# Mutating a minibinder against a bacterial lipoprotein

The target is a bacterial lipoprotein.

Target sequence: MSRFSRVLPWLALSLCSFPLLAVDEAKKEIVIGTTVGDFADMVTESIKPQLEALGYRVKLVEFTDYVMPNLALAEGSLDVNCFQHKPYLDTFSQSRGLTLSPITQVPTGPMGLYAGKADSLEQVKQGSTVAIPNDPTNQARALLMLEDMGWITLKKDIDPLKASEFDVADNPKGIKLIMLEAAQLPRSRQDVDFSVINGNYAASSGIPFSEGLFLERSYDFINWVVVRSEDKDKAFVQDVIEAYNSEAFKDYASKRFEGYKYPESWHE

Starting binder sequence: SLLEEVKEQYDRFFDDDDDDDDEEVIRVMQSFAERIAEDIIENGDDEEAREDNRAAIRFMPEFKLKFQERRRRKRR

Predicted complex (target, then binder):
Amino acid sequence: MSRFSRVLPWLALSLCSFPLLAVDEAKKEIVIGTTVGDFADMVTESIKPQLEALGYRVKLVEFTDYVMPNLALAEGSLDVNCFQHKPYLDTFSQSRGLTLSPITQVPTGPMGLYAGKADSLEQVKQGSTVAIPNDPTNQARALLMLEDMGWITLKKDIDPLKASEFDVADNPKGIKLIMLEAAQLPRSRQDVDFSVINGNYAASSGIPFSEGLFLERSYDFINWVVVRSEDKDKAFVQDVIEAYNSEAFKDYASKRFEGYKYPESWHE
Amino acid sequence: SLLEEVKEQYDRFFDDDDDDDDEEVIRVMQSFAERIAEDIIENGDDEEAREDNRAAIRFMPEFKLKFQERRRRKRR
Repeated sequence: MSRFSRVLPWLALSLCSFPLLAVDEAKKEIVIGTTVGDFADMVTESIKPQLEALGYRVKLVEFTDYVMPNLALAEGSLDVNCFQHKPYLDTFSQSRGLTLSPITQVPTGPMGLYAGKADSLEQVKQGSTVAIPNDPTNQARALLMLEDMGWITLKKDIDPLKASEFDVADNPKGIKLIMLEAAQLPRSRQDVDFSVINGNYAASSGIPFSEGLFLERSYDFINWVVVRSEDKDKAFVQDVIEAYNSEAFKDYASKRFEGYKYPESWHE
Repeated sequence: SLLEEVKEQYDRFFDDDDDDDDEEVIRVMQSFAERIAEDIIENGDDEEAREDNRAAIRFMPEFKLKFQERRRRKRR
């Protein structure tokens, strides 16, 4: 009984001294970068409150592109980002010499093909324009989806994650591929017959997934929370992992993000 | 320098005369992201260029936070 009474004097001493030494300035702030829309909402509505309950200050920075969130993370302006699948992370990091680590999966909206000037899949014809993402791994993702739909076939002896328009073996519908930055795909519907749109951009543009003429079936492009590799074993990273896998977050996500692909570990 | 250009646009957009140009702010921020990425590839061996890129990258989150704060106040 006497040994537990020593803890109280130590805690009192701690309270008297450490506020002036900026104890709260240590790793008590977490800067999270996301793309606008669904991943930002996950942070604002669930992850940030959970981390704040643990004593963290949380800043959310919302991005309108797929480039700056990784650059800002690598340079130390963010502690965490959430916007990307692992193929994108690996390709981006390798090409720029970045050292970033995925730490946990997140609910991810499917890529979909949406109506543009054409209203239905049956309207596809010779010369129909189809907008797809121009970054390497989302271009490959879109081509795999178009193959799954039966609109094209890809060459057999390729790495499917590196597929480009030059790897199309057959194009029986006669479609014309238009490569655009992913952020521009929702607006491109005014100019092309069909647009293949990343789930986060469809969501942030107010496009329901139910309006998709064809939705991606694959889990290969589920998104991840990412940190600098040097940080992956730090306490704040474990707290972030636990927040994204909490029962509170699972309940929130199942109601708020219906039709999303959920982390594989949640199905166990 | 890229940092000087980013700061110039920051001052332009967040002084009194830019409240109505949300789409232009987005396009400018996207353009800087692309330019920084290209400069890293072209000038990665130049120490002065690396320092300029690092500074511009560190400033971009502050740019975006300021814009987010302005947008939220305008819409409320």

All structures and binding outcomes here are computer predictions, not measurements.

## Binder helices 2 and 3 at target Arg96 and Phe63

Step 1 is p.Ala37Ser in binder helix 2, where alanine only grazes target Val67 and Arg96. Predicted binding after the mutation: greatly improved. Ser37 hydrogen-bonds to target Arg96, binder Ile40 and Ile41 settle against that arginine, and binder Ile36 meets target Leu71. The small hydroxyl probably holds the arginine where the isoleucines can pack against it. This variant becomes the running best.

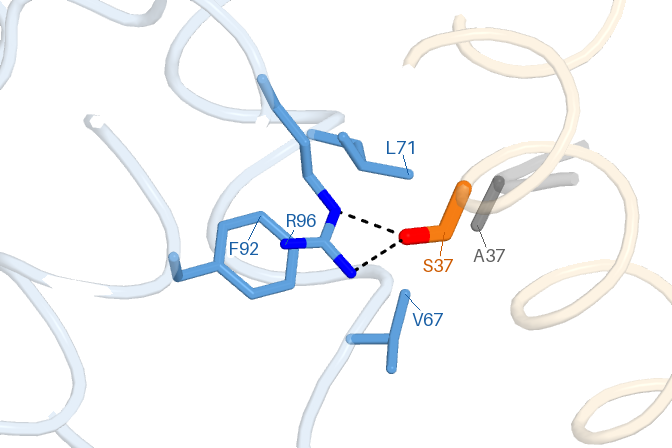
p.Ala37Ser, with the old side chain gray, the new one orange, and target Val67, Leu71, Phe92 and Arg96 blue. Each close-up shows one of several predicted models, with close polar atoms joined by dashes; the text goes by what most predictions agree on, which may be fewer bonds.

Step 2 is p.Lys64His in helix 3. The lysine lies against target Val61 and Phe63 and forms a salt bridge with Asp65. If the binder takes on this mutation, its engagement with the target is predicted to be greatly enhanced. His64 retains only the Phe63 contact, while binder Phe67 reaches target Thr64 and binder Ile36 leaves target Leu71. A compact ring may fit better than a long charged chain, though the contacts hardly explain so large a gain. His64 is carried forward with Ser37.

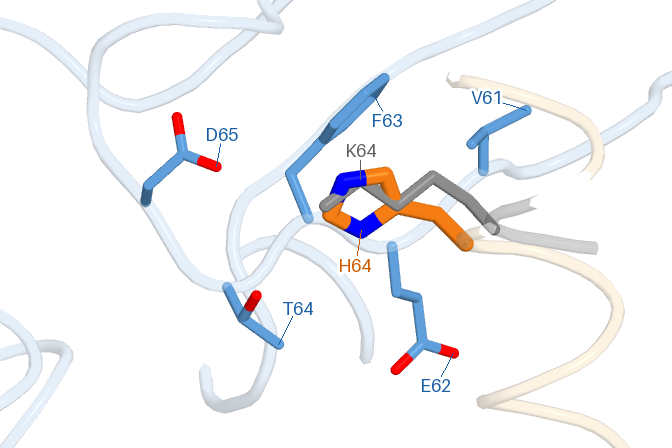
p.Lys64His beside target Val61, Phe63 and Asp65.

## Around target Arg187, Val67 and Glu62

Step 3, p.Glu23Leu, replaces a helix 2 glutamate that rests on target Arg187 and pairs with its charge. Relative to the running best, the mutation makes the modelled interaction neither clearly stronger nor weaker. Leu23 scarcely reaches the arginine, suggesting that the salt bridge adds little, as is common for exposed charge pairs. Glu23 stays.

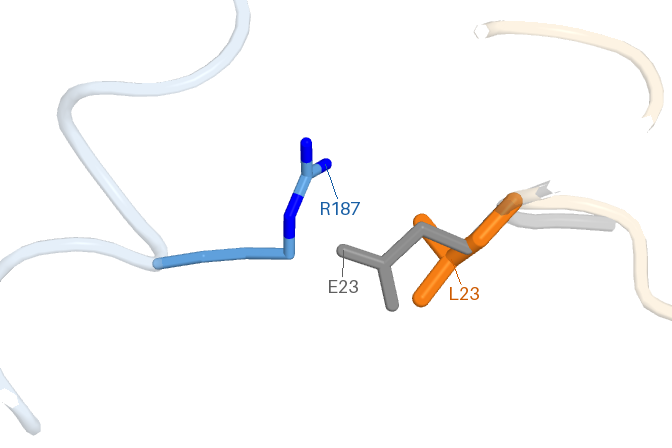
p.Glu23Leu beside target Arg187.

Step 4 is p.Ser37Lys/p.Ile57Tyr/p.Arg71Met. Ser37 bonds to target Arg96; in helix 3, Ile57 nestles among target Met68, Leu71, Ala72 and Glu75, and Arg71 brushes target Val36. The variant's affinity is estimated to be far lower than that of the running best. Lys37 touches target Val67 and loses the hydrogen bond, Tyr57 loses target Ala72, and Met71 has no steady partner. Repulsion between lysine and target Arg96 or a poorly fitting tyrosine could contribute, but neither is tested alone. None is kept.

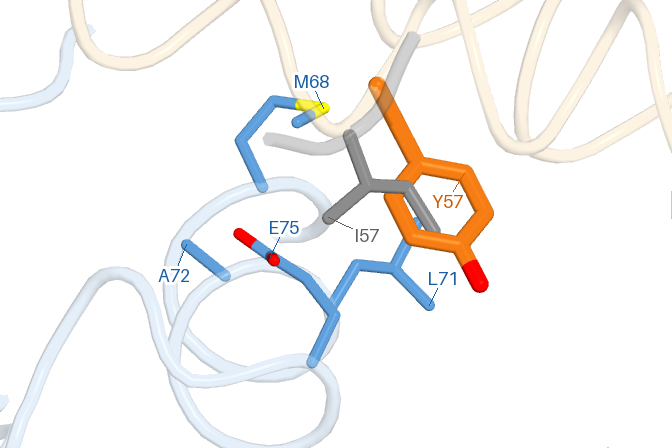
p.Ile57Tyr among target Met68, Leu71, Ala72 and Glu75.

Step 5 is p.Glu23Gln/p.Ala33Val/p.Gln68Ile. Glu23 pairs with target Arg187, Ala33 in helix 2 touches target Val67, and Gln68 in helix 3 hydrogen-bonds to target Glu62. In the computed complex, the variant binds much less favorably than the running best. The salt bridge and hydrogen bond disappear, Val33 presses on target Asp65, Val67 and Met68, and binder Ile26 and Gln30 lose target Thr64. The branched valine may wedge helix 2 away, although the other mutations could share the blame. The set is discarded.

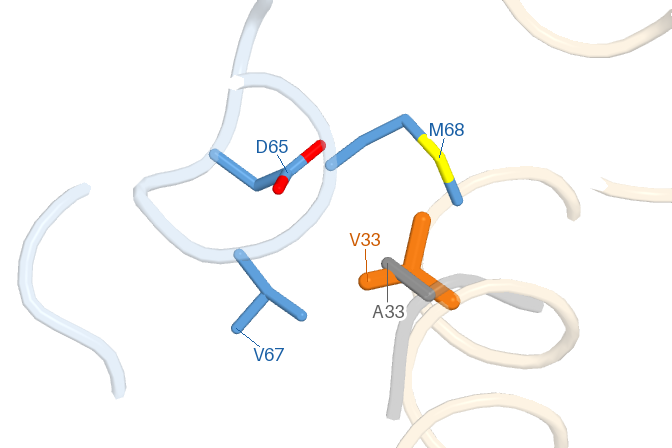
p.Ala33Val facing target Asp65, Val67 and Met68.

Step 6, p.Ala33Gly, removes the methyl group that touches target Val67. Predicted binding after the mutation: about unchanged. Gly33 only skims the target, binder Ile36 regains target Leu71, and binder Leu65 loses target Val61. The methyl seems dispensable, perhaps because packing shifts elsewhere. Ala33 stays.

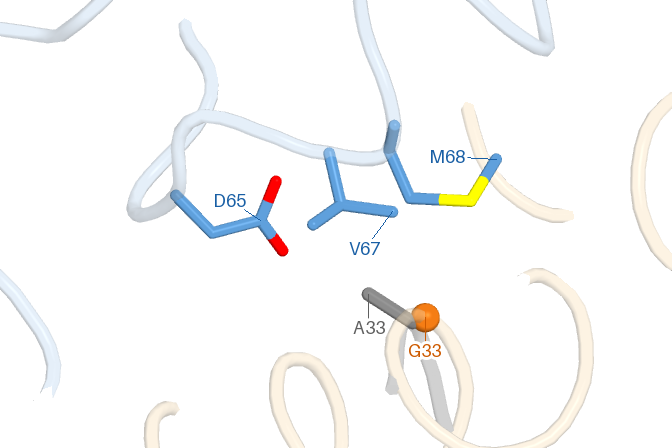
p.Ala33Gly facing target Asp65, Val67 and Met68.

Step 7, p.Gln68Tyr, replaces the glutamine that lies along target Glu62 and hydrogen-bonds to it. If the binder takes on this mutation, its engagement is expected to be preserved. Tyr68 lacks the bond but spreads across target Val36, Glu62 and Thr64, while binder Phe67 loses that threonine. Broader packing plausibly offsets the losses. Gln68 is retained.

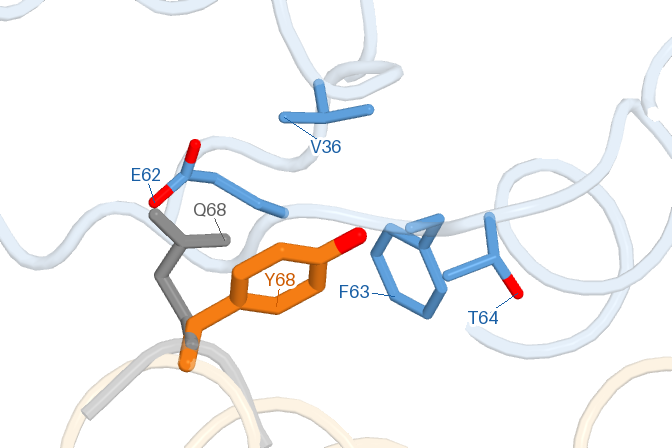
p.Gln68Tyr near target Val36, Glu62, Phe63 and Thr64.

Step 8 is p.Ala33Val/p.His64Lys/p.Arg72Glu. Ala33 touches target Val67, His64 touches target Phe63, and Arg72 in helix 3 forms a salt bridge with target Glu62. Following these mutations, the complex shows severely impaired predicted binding. The binder cannot be placed reliably, so its new contacts are unknown. Undoing the favorable histidine probably costs something, and crowding at position 33 or a negative charge near target Glu62 may add to it. The running best stands.

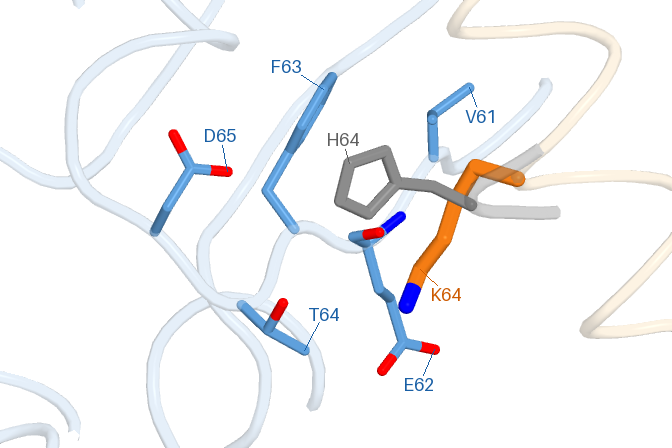
p.His64Lys with the target stretch from Val61 to Asp65.

Step 9 is p.Ala33Leu alone, again at the alanine facing target Val67. Relative to the running best, it makes the predicted interaction far weaker. No dependable bound arrangement emerges. With glycine tolerated and both valine-containing variants faring badly, the likely reason is that helix 2 lies too close to the target here for a larger side chain. Leucine is rejected.

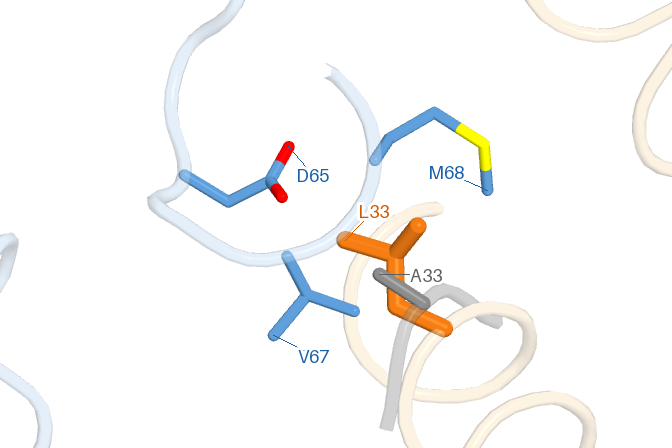
p.Ala33Leu with target Asp65, Val67 and Met68.

## Polar contacts at target Thr64, Glu75 and Arg96

Step 10 is p.Gln30Leu/p.Arg58Tyr/p.Arg72Lys. Gln30 in helix 2 hydrogen-bonds to target Gln184 and the Thr64 backbone; in helix 3, Arg58 and Arg72 form salt bridges with target Glu75 and Glu62, respectively. The variant's affinity is estimated to be lower than that of the running best. Leu30 rests on target Glu181, Tyr58 touches target Glu75 without a charge pair, and Lys72 finds no lasting contact. The combined loss of polar links may be responsible, but no single mutation can be blamed. None is carried forward.

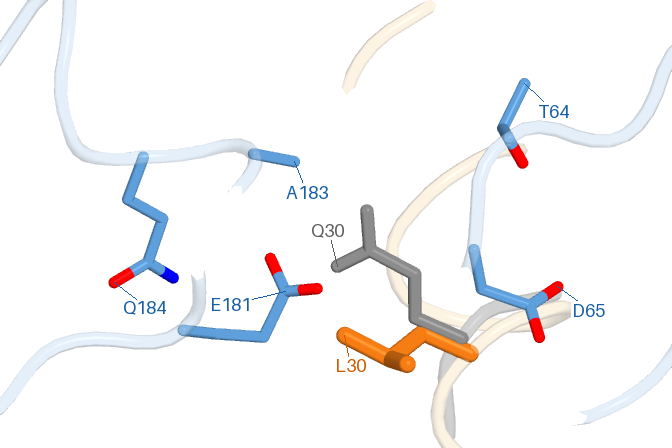
p.Gln30Leu near target Thr64, Asp65, Glu181 and Gln184.

Step 11, p.Ser37Tyr, replaces the serine bonded to target Arg96. In the modelled complex, the variant binds about as favorably as the running best. Tyr37 hydrogen-bonds to that arginine through both side chain and backbone, and packs against target Val67, Phe92 and Arg96. Binder Ile57 and Phe67 lose target Ala72 and Thr64, respectively, which may cancel the gain. Bonding to the arginine appears to matter more than size. Ser37 stays.

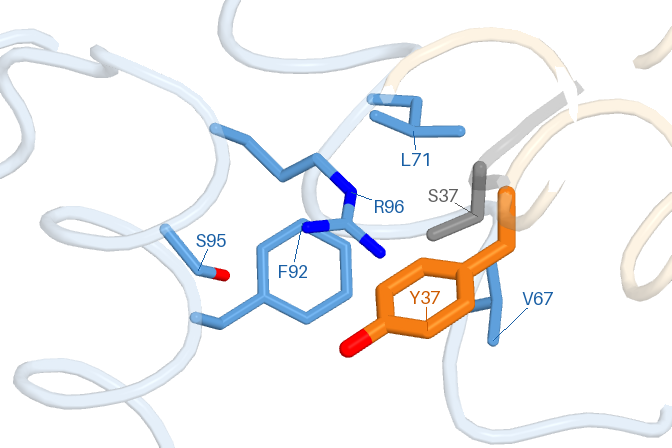
p.Ser37Tyr among target Val67, Phe92 and Arg96.

Step 12, p.Arg58Leu, removes the arginine that leans on target Glu75 and pairs with its charge. Computed binding after the mutation: essentially unchanged. Leu58 still touches the glutamate, and binder Arg54 takes over the salt bridge, which probably compensates. Arg58 is retained.

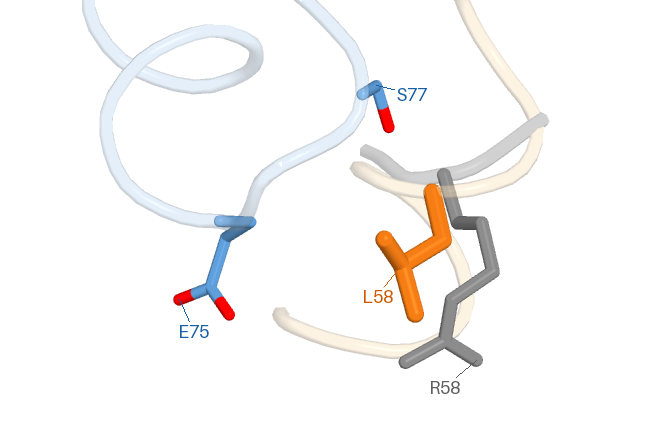
p.Arg58Leu beside target Glu75 and Ser77.

## Target Glu181, Val61 and the surrounding surface

Step 13 is p.Asp18Glu/p.Glu34Asn/p.Pro61Val. Asp18 lies in a loop without steady target contact, Glu34 in helix 2 sits near the like-charged target Glu181, and Pro61 in helix 3 touches target Val61. If the binder takes on these mutations, its engagement is predicted to be enhanced. Glu18 remains unengaged, Asn34 hydrogen-bonds to target Glu181, and the binder's new Val61 still meets target Val61. Binder Arg71 gains a salt bridge with target Glu62, while binder Gln30 loses its bond to target Thr64. Trading repulsion for a hydrogen bond is a plausible cause, as is freeing a helix of proline, but their effects are not separated. All three mutations enter the running best.

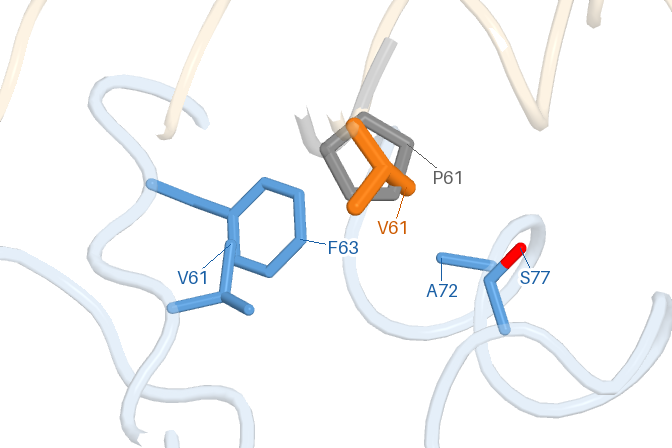
Binder p.Pro61Val near target Val61, Phe63, Ala72 and Ser77.

Step 14 is p.Ile41Met/p.Arg54Gly/p.Phe67Gln. Ile41 in helix 2 touches target Arg96; Arg54 and Phe67 in helix 3 touch target Glu75 and Thr64, respectively. Following these mutations, the complex shows roughly unchanged predicted binding. Met41 spans target Ser95 and Arg96, Gly54 hardly reaches the glutamate, and Gln67 has no stable partner. Either the lost contacts are minor or new packing, including binder Arg71 on target Val36, balances them. The set is not adopted.

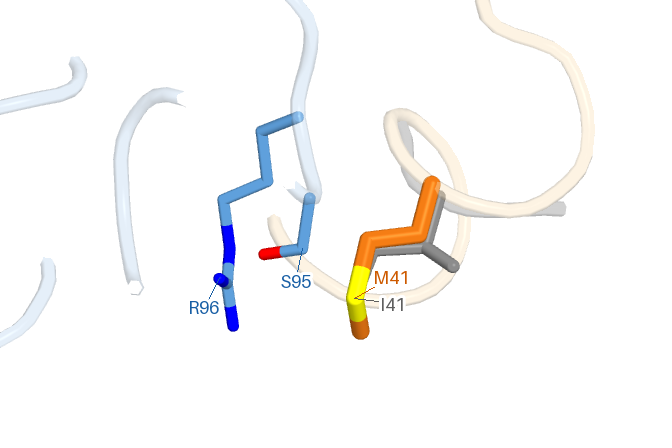
p.Ile41Met beside target Ser95 and Arg96.

Step 15, p.Arg27Met, removes a positive charge in helix 2 close to target Arg187. Relative to the running best, it leaves the computed interaction about as strong. Met27 makes no consistent contact, and the repulsion was probably mild, since flexible arginines can turn toward water. Arg27 stays.

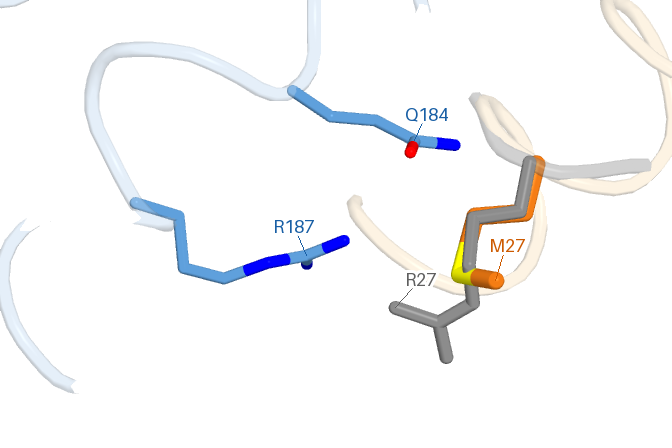
p.Arg27Met near target Gln184 and Arg187.

Step 16 is p.Glu23Phe/p.Leu65Met/p.Arg71Ala. Glu23 and Arg71 form salt bridges with target Arg187 and Glu62, respectively, and Leu65 in helix 3 lies against target Lys59 and Val61. The variant's affinity is estimated to be close to that of the running best. Phe23 rests on target Arg187, Met65 keeps the leucine's partners, and Ala71 loses contact. Both salt bridges seem dispensable in this combination. The mutations are not kept.

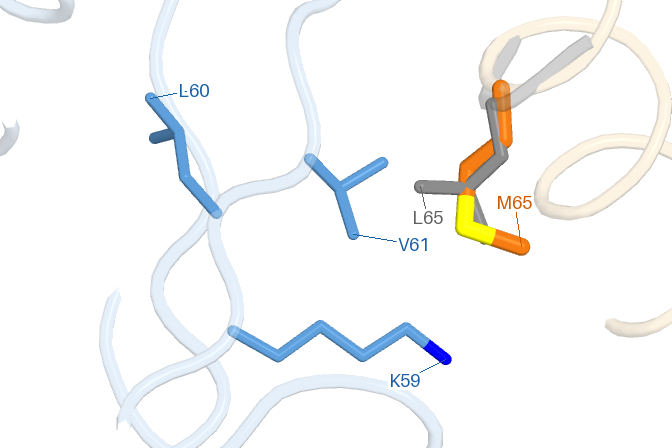
p.Leu65Met along target Lys59, Leu60 and Val61.

## The whole interface

The best design overall comes from step 13 and carries p.Asp18Glu/p.Glu34Asn/p.Ala37Ser/p.Pro61Val/p.Lys64His. It is predicted to bind far better than the start, with a confidently modelled interface.

Final binder sequence: SLLEEVKEQYDRFFDDDEDDDDEEVIRVMQSFANRISEDIIENGDDEEAREDNRAAIRFMVEFHLKFQERRRRKRR

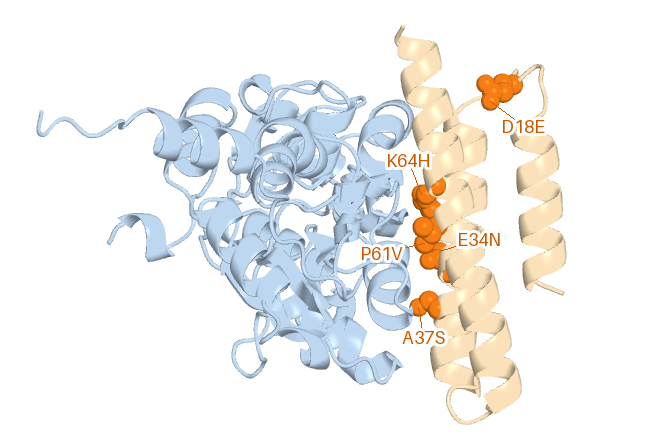
The final complex, with the target pale blue, the binder pale orange, and side chains that differ from the start as orange spheres.

The predictions most clearly favor histidine at binder position 64, against target Phe63, and serine or tyrosine at 37, hydrogen-bonded to target Arg96. Position 33, facing target Val67, needs to stay as small as alanine or glycine. Nonpolar binder Ile36, Ile40, Ile57 and Met60 cover the target helix around Met68 and Leu71, though none is tested alone. Asparagine at 34 and valine at 61 are favored only as part of a group.

The predictions argue against bulk at binder position 33 and, less certainly, against lysine at 37, tyrosine at 57, or losing the polar contacts at 30, 58 and 72 together. The salt bridges from positions 23, 58 and 71 each appear replaceable, so close fit and well-placed hydrogen bonds seem to count for more against this target than extra charge pairs.